Engineer: The target is the restriction endonuclease BglII: MKIDAIYSFNNGNSVIKESYSNELNEILSAIKSIDASKFKTKISKEKTSLGKMLYSPVALNKELKKILNPLGWKELKHEAIYSSDNPDISDTLAHREMDFVKNEVGVEVQFGKYAFMAYDICSKMPIFKNKGYIEVGIEIVPMKAFAKYMSTGVSYYEQITWDLENRGVSNLDIPVIVIGIDAD

The starting minibinder is: MSDEEDEEEYEQLLNAMLAQVLYQFANKIDPEFRKYADKILEAIKNGASKEKIRKALSELIDYLENKPSDSEIQVLLMMVKYFREMLGR

Predicted structure:
């Protein structure tokens, strides 16, 4: 796979360049080492693309895990009890999982719907930084051209980066880079 | 997996994520926001339909859009709009 674009959100590039360049290089090298054509194995059942060969997000995620786990990248779980000031809402045990964490760098690989990309950047990554697990986030997403060969609901780099640029940075946001990937 | 099982799991995940965003902001806006947030949280707890949750989200969005500009309100507004859109598909 190739790296087509990188978007810096809330000084994400500056934080990585200063302290986490080795971690970024491991992520970029892992992406570049994958031949996406080996994972174009899903047959579309959608009427608009019936019989079209699609990339398997599950297979791509498994291949990234195979490469990154031996390098010390690990899934990190966070458990919390959520309490509300509203007496009608009971306490809830909640779980959050970051796909890959190493040396305070959090990575999400997102071939899913737009709400998941927004949740990763705007909620999950800030929670993990506030808990001291990460200092910077990396969101790996497909380019629009690559997402075209995935399920119809898959969101893409050009959409999330446009929205982040137009929304701007809030006091809740953390440093993040968004990496747009494509097939070779 | 069946399309019905995938769709049900997806809706449950969206509702859980929405509940946590609302909880995260519960004390950061104002007491009127909590009224809208609590309506949505109660609907999720009681297993309300996605249509009922979307209607409650629309009421919250209308309320938030009428507030003065604030960076926290803009983040919340962006996120709840995405959840409403995803629940409408």
């Amino acid at each position: 796979m190739k790296i087509d674009a990188i978007y810096s959100f809330n000084n994400g590039n500056s934080v990585i360049k200063e302290s986490y360049s080795n971690e970024l290089n491991e992520i970029l090298s892992a992406i570049k080492s994958i031949d996406a054509s080996k994972f174009k194995t899903k047959i579309s059942k959608e009427k608009t693309s019936l019989g079209k060969m699609l990339y398997s997000p599950v297979a791509l995620n498994k291949e990234l895990k195979k490469i990154l786990n031996p390098l010390g990248w690990k899934e990190l779980k966070h458990e919390a009890i959520y309490s509300s000031d509203n007496p009608d809402i009971s306490d809830t045990l909640a779980h959050r999982e970051m796909d890959f964490v190493k040396n305070e760098v959090g990575v999400e690989v997102q071939f899913g719907k737009y709400a998941f990309m927004a949740y990763d950047i705007c909620s999950k990554m800030p929670i993990f930084k506030n808990k001291g697990y990460i200092e910077v986030g990396i969101e790996i997403v497909p380019m629009k051209a690559f997402a075209k060969y995935m399920s119809t609901g898959v969101s893409y780099y050009e959409q999330i980066t446009w929205d982040l640029e137009n929304r701007g940075v809030s006091n809740l946001d953390i440093p993040v880079i968004v990496i747009g990937i494509d097939a070779d | 997996m069946s399309d019905e099982e995938d769709e049900e799991e997806y809706e449950q995940l969206l509702n859980a994520m929405l509940a946590q965003v609302l909880y995260q902001f519960a004390n950061k806006i104002d007491p009127e926001f909590r009224k809208y947030a609590d309506k949505i949280l109660e609907a999720i707890k009681n297993g309300a339909s996605k249509e009922k949750i979307r209607k409650a989200l629309s009421e919250l969005i209308d309320y938030l859009e009428n507030k003065p500009s604030d960076s926290e309100i803009q983040v919340l507004l962006m996120m709840v709009k995405y959840f409403r859109e995803m629940l409408g598909r």

Analyst: Every structure and binding outcome here is predicted, not measured.

Engineer: Does the L14A variant bind less well than the starting design?

Analyst: No, it is predicted to bind better and becomes the template for further changes. The starting design has no reliable placement, whereas this one docks with Ala14, in helix 1, just grazing target Phe116. The larger leucine may obstruct that approach.

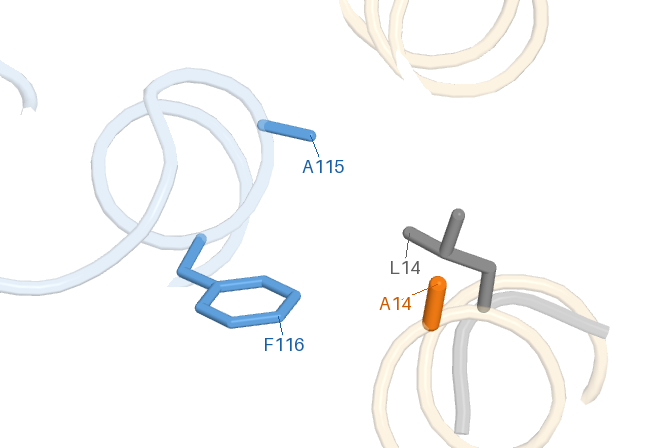
L14A beside target Ala115 and Phe116, with the old side chain gray, the new one orange and target residues blue. These views use one predicted model apiece and draw its polar contacts as dashes; a bond that most other predictions lack is treated as absent in the text.

Engineer: Evaluate Q24P against the template.

Analyst: It probably underperforms, so Gln24 stays. This helix 1 glutamine hydrogen-bonds to target Ser123, and with proline the docking becomes uncertain. Proline cannot make that side-chain bond and may also distort the helix.

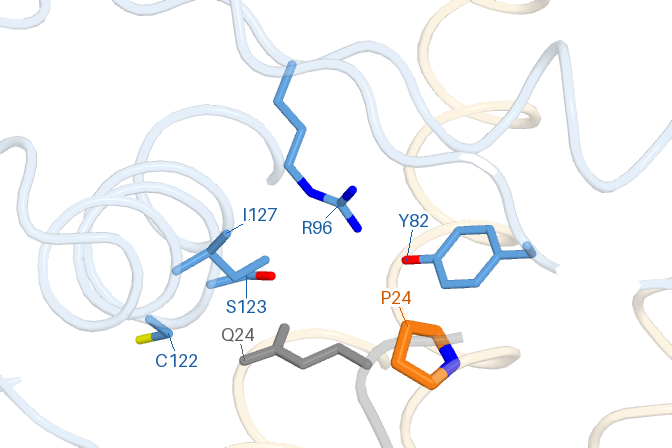
Q24P near target Cys122, Ser123 and Ile127.

Engineer: Would F25L be a gain or a loss for binding?

Analyst: A predicted loss. Phe25 in helix 1 rests against target Leu172, while the leucine variant finds no convincing placement. The broad ring probably covers that hydrophobic spot better, and it stays.

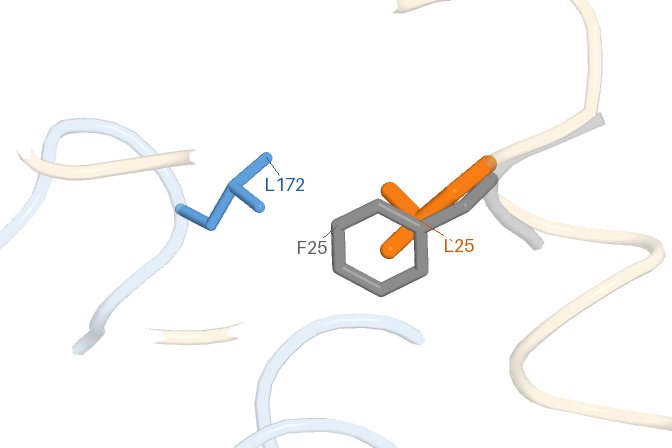
F25L beside target Leu172.

Engineer: Does M17F make a better or a worse binder?

Analyst: Neither; it stays comparable in the predictions and is not kept. Both side chains reach from helix 1 to target Phe116 and Tyr119. Elsewhere, contacts form with target Ser83 and Ser84, but binder Met78 leaves target Cys122.

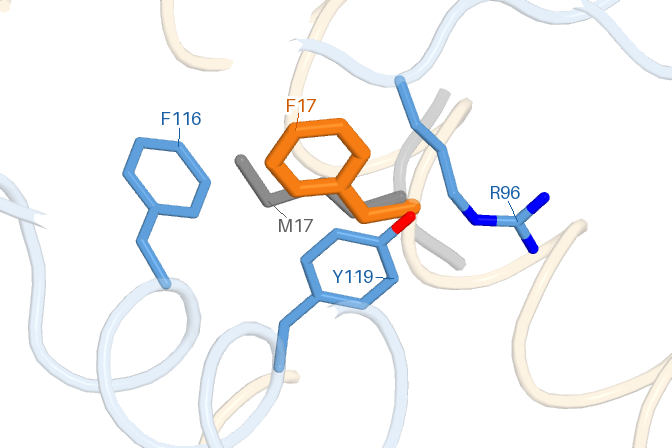
M17F near target Phe116 and Tyr119.

Engineer: Does the M79W variant bind less well than the template?

Analyst: Yes, far less well by prediction, so it is dropped. Met79 in helix 4 lies against target Cys122, and tryptophan leaves no dependable docking. Its rigid double ring is probably too bulky here.

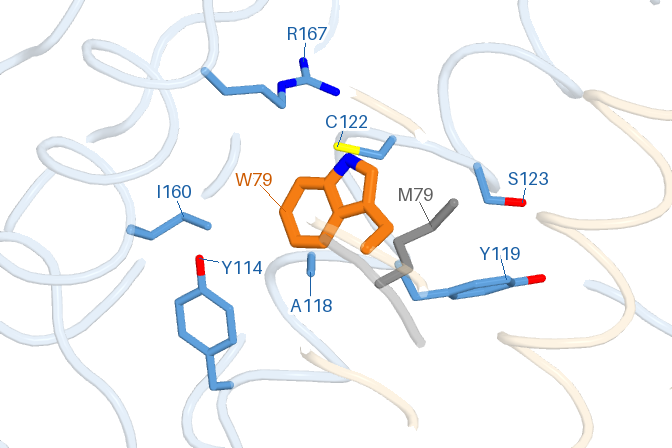
M79W among target Ala118, Tyr119, Cys122 and Ser123.

Engineer: Evaluate how M17Q affects the binder.

Analyst: It is predicted to outperform the template by a wide margin and replaces it. Gln17 touches target Phe116 and Tyr119 as methionine does, so its own contacts do not explain the gain. New ones elsewhere may contribute: binder Tyr23, Asp38 and Tyr82 meet target Ser83, Asn86 and Asp163, respectively.

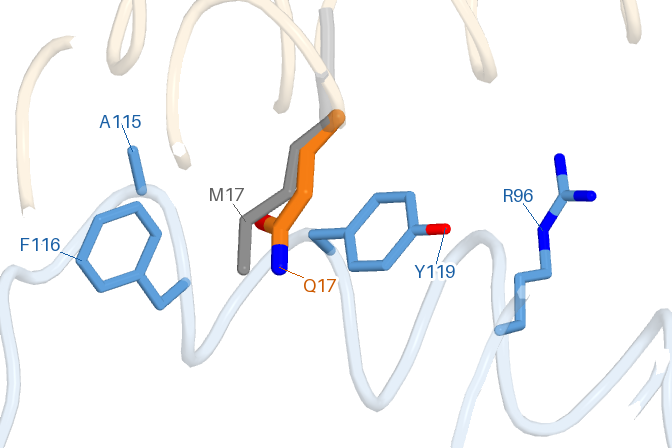
M17Q near target Arg96, Phe116 and Tyr119.

Engineer: Would Y82P in the binder be a gain or a loss?

Analyst: A computed gain, carried forward. Pro82 in helix 4 keeps contact with target Tyr114 and Ala115 but gives up tyrosine's packing and hydrogen bond with target Asp163. Contacts with target Ser83, Ser84 and Asn86 also go. These losses do not explain the improvement, though a compact residue may fit more easily.

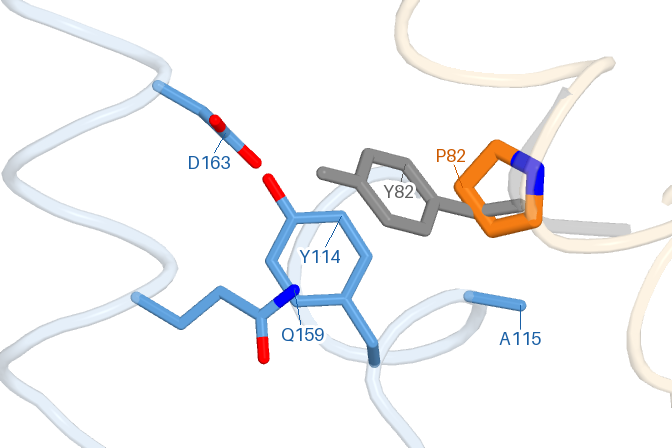
Y82P near target Tyr114, Ala115 and Asp163.

Engineer: Does S2D give a better or a worse binder?

Analyst: Neither; predicted binding is comparable, and the template stands. Ser2, in a loop at the binder's tip, brushes target Lys45 and Glu46. Aspartate settles against that lysine, but the opposite charges bring no evident benefit.

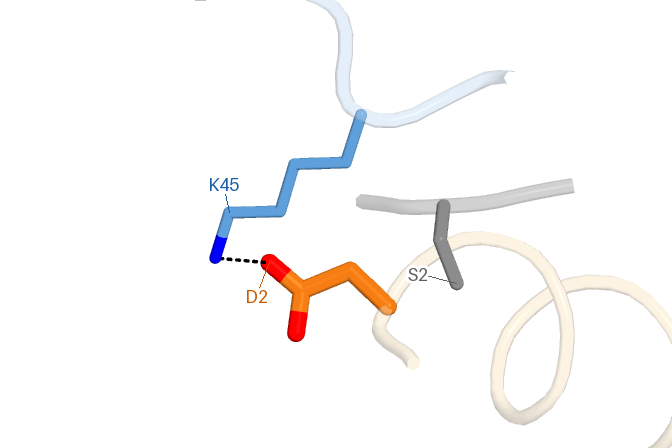
S2D beside target Lys45.

Engineer: Does a variant with E7K, Q74H and V75M bind less well?

Analyst: Yes, it is modelled as far weaker and is discarded. In helix 1, Glu7 skims target Lys113, while Lys7 has no lasting partner. In helix 4, His74 keeps glutamine's contact with target Arg167. Met75 also retains that arginine and reaches beyond valine to target Cys122 and Leu172. Charge repulsion or crowding could be responsible, but this round isolates neither.

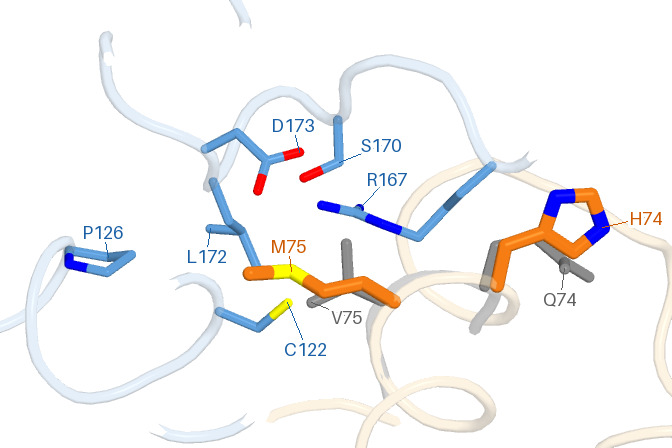
V75M and Q74H near target Cys122, Arg167 and Leu172.

Engineer: Evaluate Y23L, P82V and M86W together.

Analyst: They are expected to underperform the template badly, so none is kept. Leu23 in helix 1 still touches target Tyr82 but loses tyrosine's packing and hydrogen bond with target Thr92. Val82 adds target Ala118 to proline's contacts. Trp86 in helix 4 holds target Lys113 but loses methionine's contacts with Ala115 and Phe116. Elsewhere, contacts with target Arg96, Asp163 and Arg167 disappear, while hydrogen bonds form to Ser84 and Asp88. No single change can be blamed.

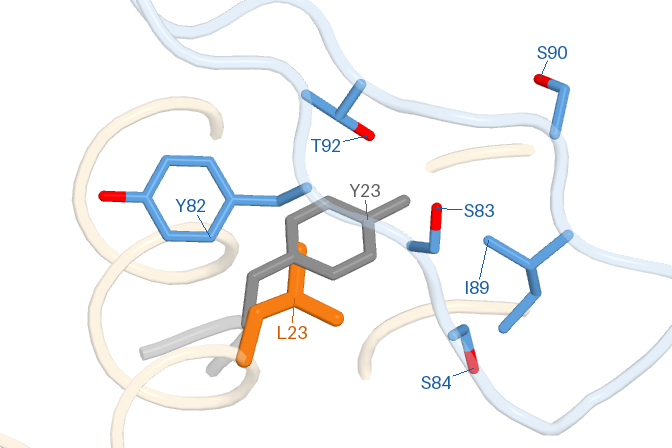
Y23L near target Tyr82 and Thr92.

Engineer: Would L13S be a gain or a loss?

Analyst: A predicted loss, so Leu13 remains in helix 1. Both residues touch target Phe116, but small, polar serine presumably buries less of the ring.

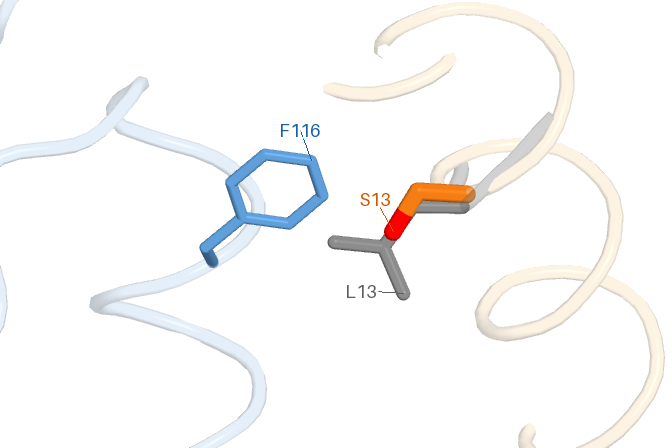
L13S beside target Phe116.

Engineer: Do Y10E, S71G and M79L make a better or a worse binder?

Analyst: A better binder by prediction, and all three enter the template. Glu10 in helix 1 keeps tyrosine's contacts with target Lys113 and Phe116 and adds a salt bridge to the lysine. Gly71 in helix 4 only grazes target Ser170, where serine sits snugly. Leu79, like methionine, meets target Cys122 and Ser123. The salt bridge is a plausible contributor, but the changes are not assessed separately.

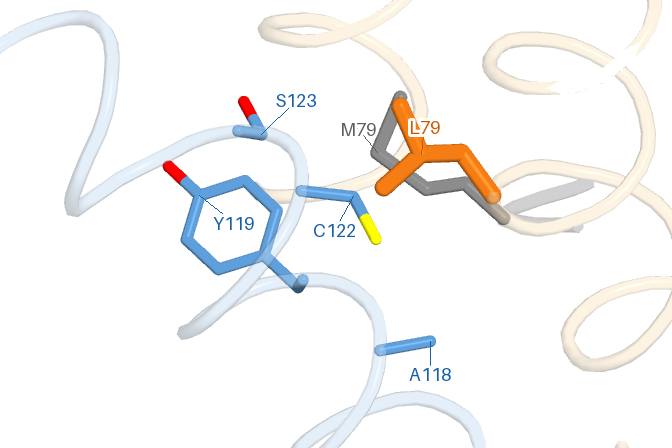
M79L near target Cys122 and Ser123.

Engineer: Does the V75T variant bind less well than the template?

Analyst: Yes, predicted binding is much weaker, so Val75 stays. In this template it leans on target Leu172, while threonine hydrogen-bonds to target Arg167 instead. Binder Phe25 and Glu72 also lose that leucine, and binder Gln74 loses the arginine. Since the two side chains are similar in size, the hydroxyl probably disrupts a hydrophobic cluster.

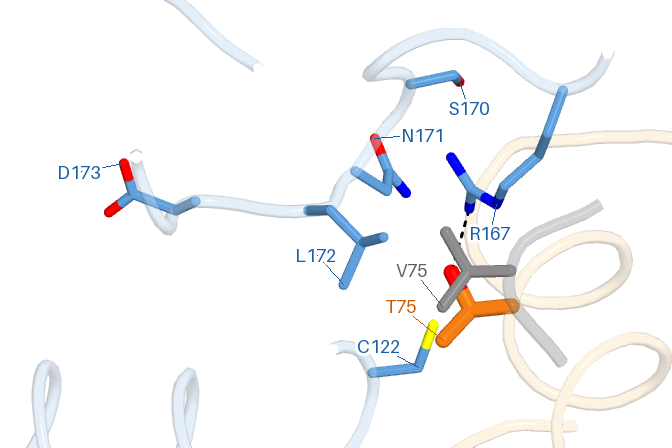
V75T near target Arg167 and Leu172.

Engineer: Evaluate E85D.

Analyst: It probably matches the template and is not adopted. Neither acidic residue at this helix 4 position holds a stable contact with the target, which may be why shortening it matters little.

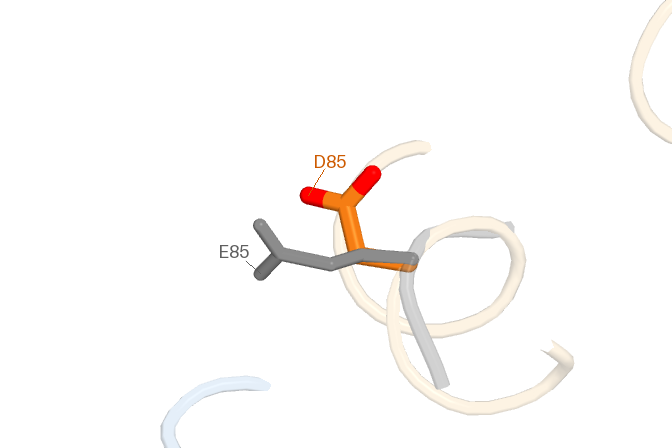
E85D, with no target residue close enough to draw.

Engineer: Would Q20F be a gain or a loss?

Analyst: Neither one in the predictions, so Gln20 stays. From helix 1 it touches target Ala94 and hydrogen-bonds to Arg96, Tyr119 and the His95 backbone. Phenylalanine instead lies against target Ile89, Tyr119 and Ile127, while binder Asp38 loses target Ile89. Hydrophobic packing may compensate for the missing bonds.

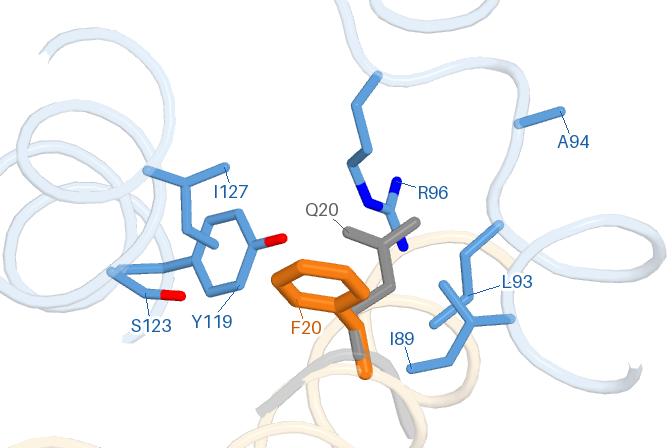
Q20F among target Ile89, Arg96, Tyr119 and Ile127.

Engineer: Do Q20D, P82A and M86F give a better or a worse binder?

Analyst: Neither; computed binding stays comparable, and the template is unchanged. Asp20 gives up target Ala94 and His95, but forms a salt bridge with target Arg96 and hydrogen bonds with target Tyr82 and Tyr119. Ala82 keeps proline's partners, while Phe86 loses target Ala115. Helix 4 gains contacts with target Ala118 and Tyr119, but its Val75 leaves target Leu172. Opposing effects may cancel.

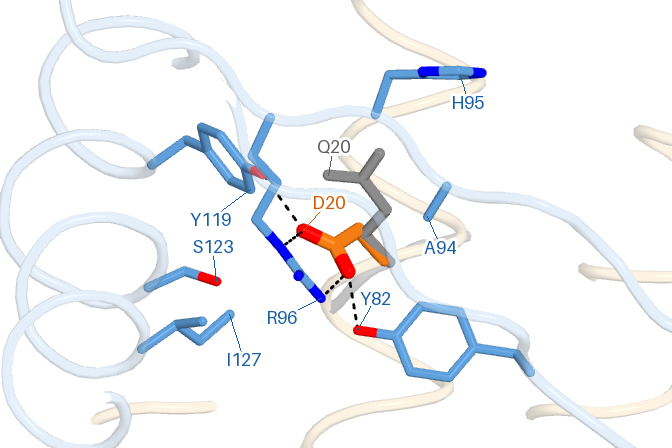
Q20D near target Tyr82, Arg96 and Tyr119.

Engineer: Which design is best overall?

Analyst: The one carrying Y10E, L14A, M17Q, S71G, M79L and Y82P. It has a confidently modelled interface and is predicted to bind far better than the start.

Its sequence is: MSDEEDEEEEEQLANAQLAQVLYQFANKIDPEFRKYADKILEAIKNGASKEKIRKALSELIDYLENKPSDGEIQVLLMLVKPFREMLGR

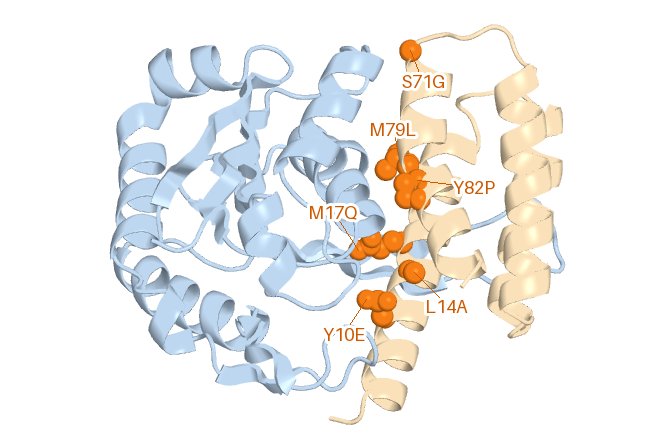
The final complex, with the target pale blue, the binder pale orange and side chains that differ from the start as orange spheres.

Engineer: What does this target want from a binder?

Analyst: The predictions favor an interface carried mainly by helices 1 and 4. Around target Phe116 and Tyr119, they prefer hydrophobic Leu13, small Ala14 and polar Gln17 on the binder. Target Leu172 suits the binder's aromatic Phe25 and nonpolar Val75, while target Ser123 takes a hydrogen bond from binder Gln24.

They also favor a medium-sized hydrophobic residue at binder position 79 and compact proline over tyrosine at 82. Binder Glu10 complements target Lys113, though its individual benefit is unresolved. Position 20 accepts either hydrogen bonding or aromatic packing, and the changes at 2 and 85 make little difference.

The changes to avoid are serine at 13, proline at 24, leucine at 25 and especially threonine at 75 or tryptophan at 79. The combinations E7K/Q74H/V75M and Y23L/P82V/M86W are also strongly disfavored.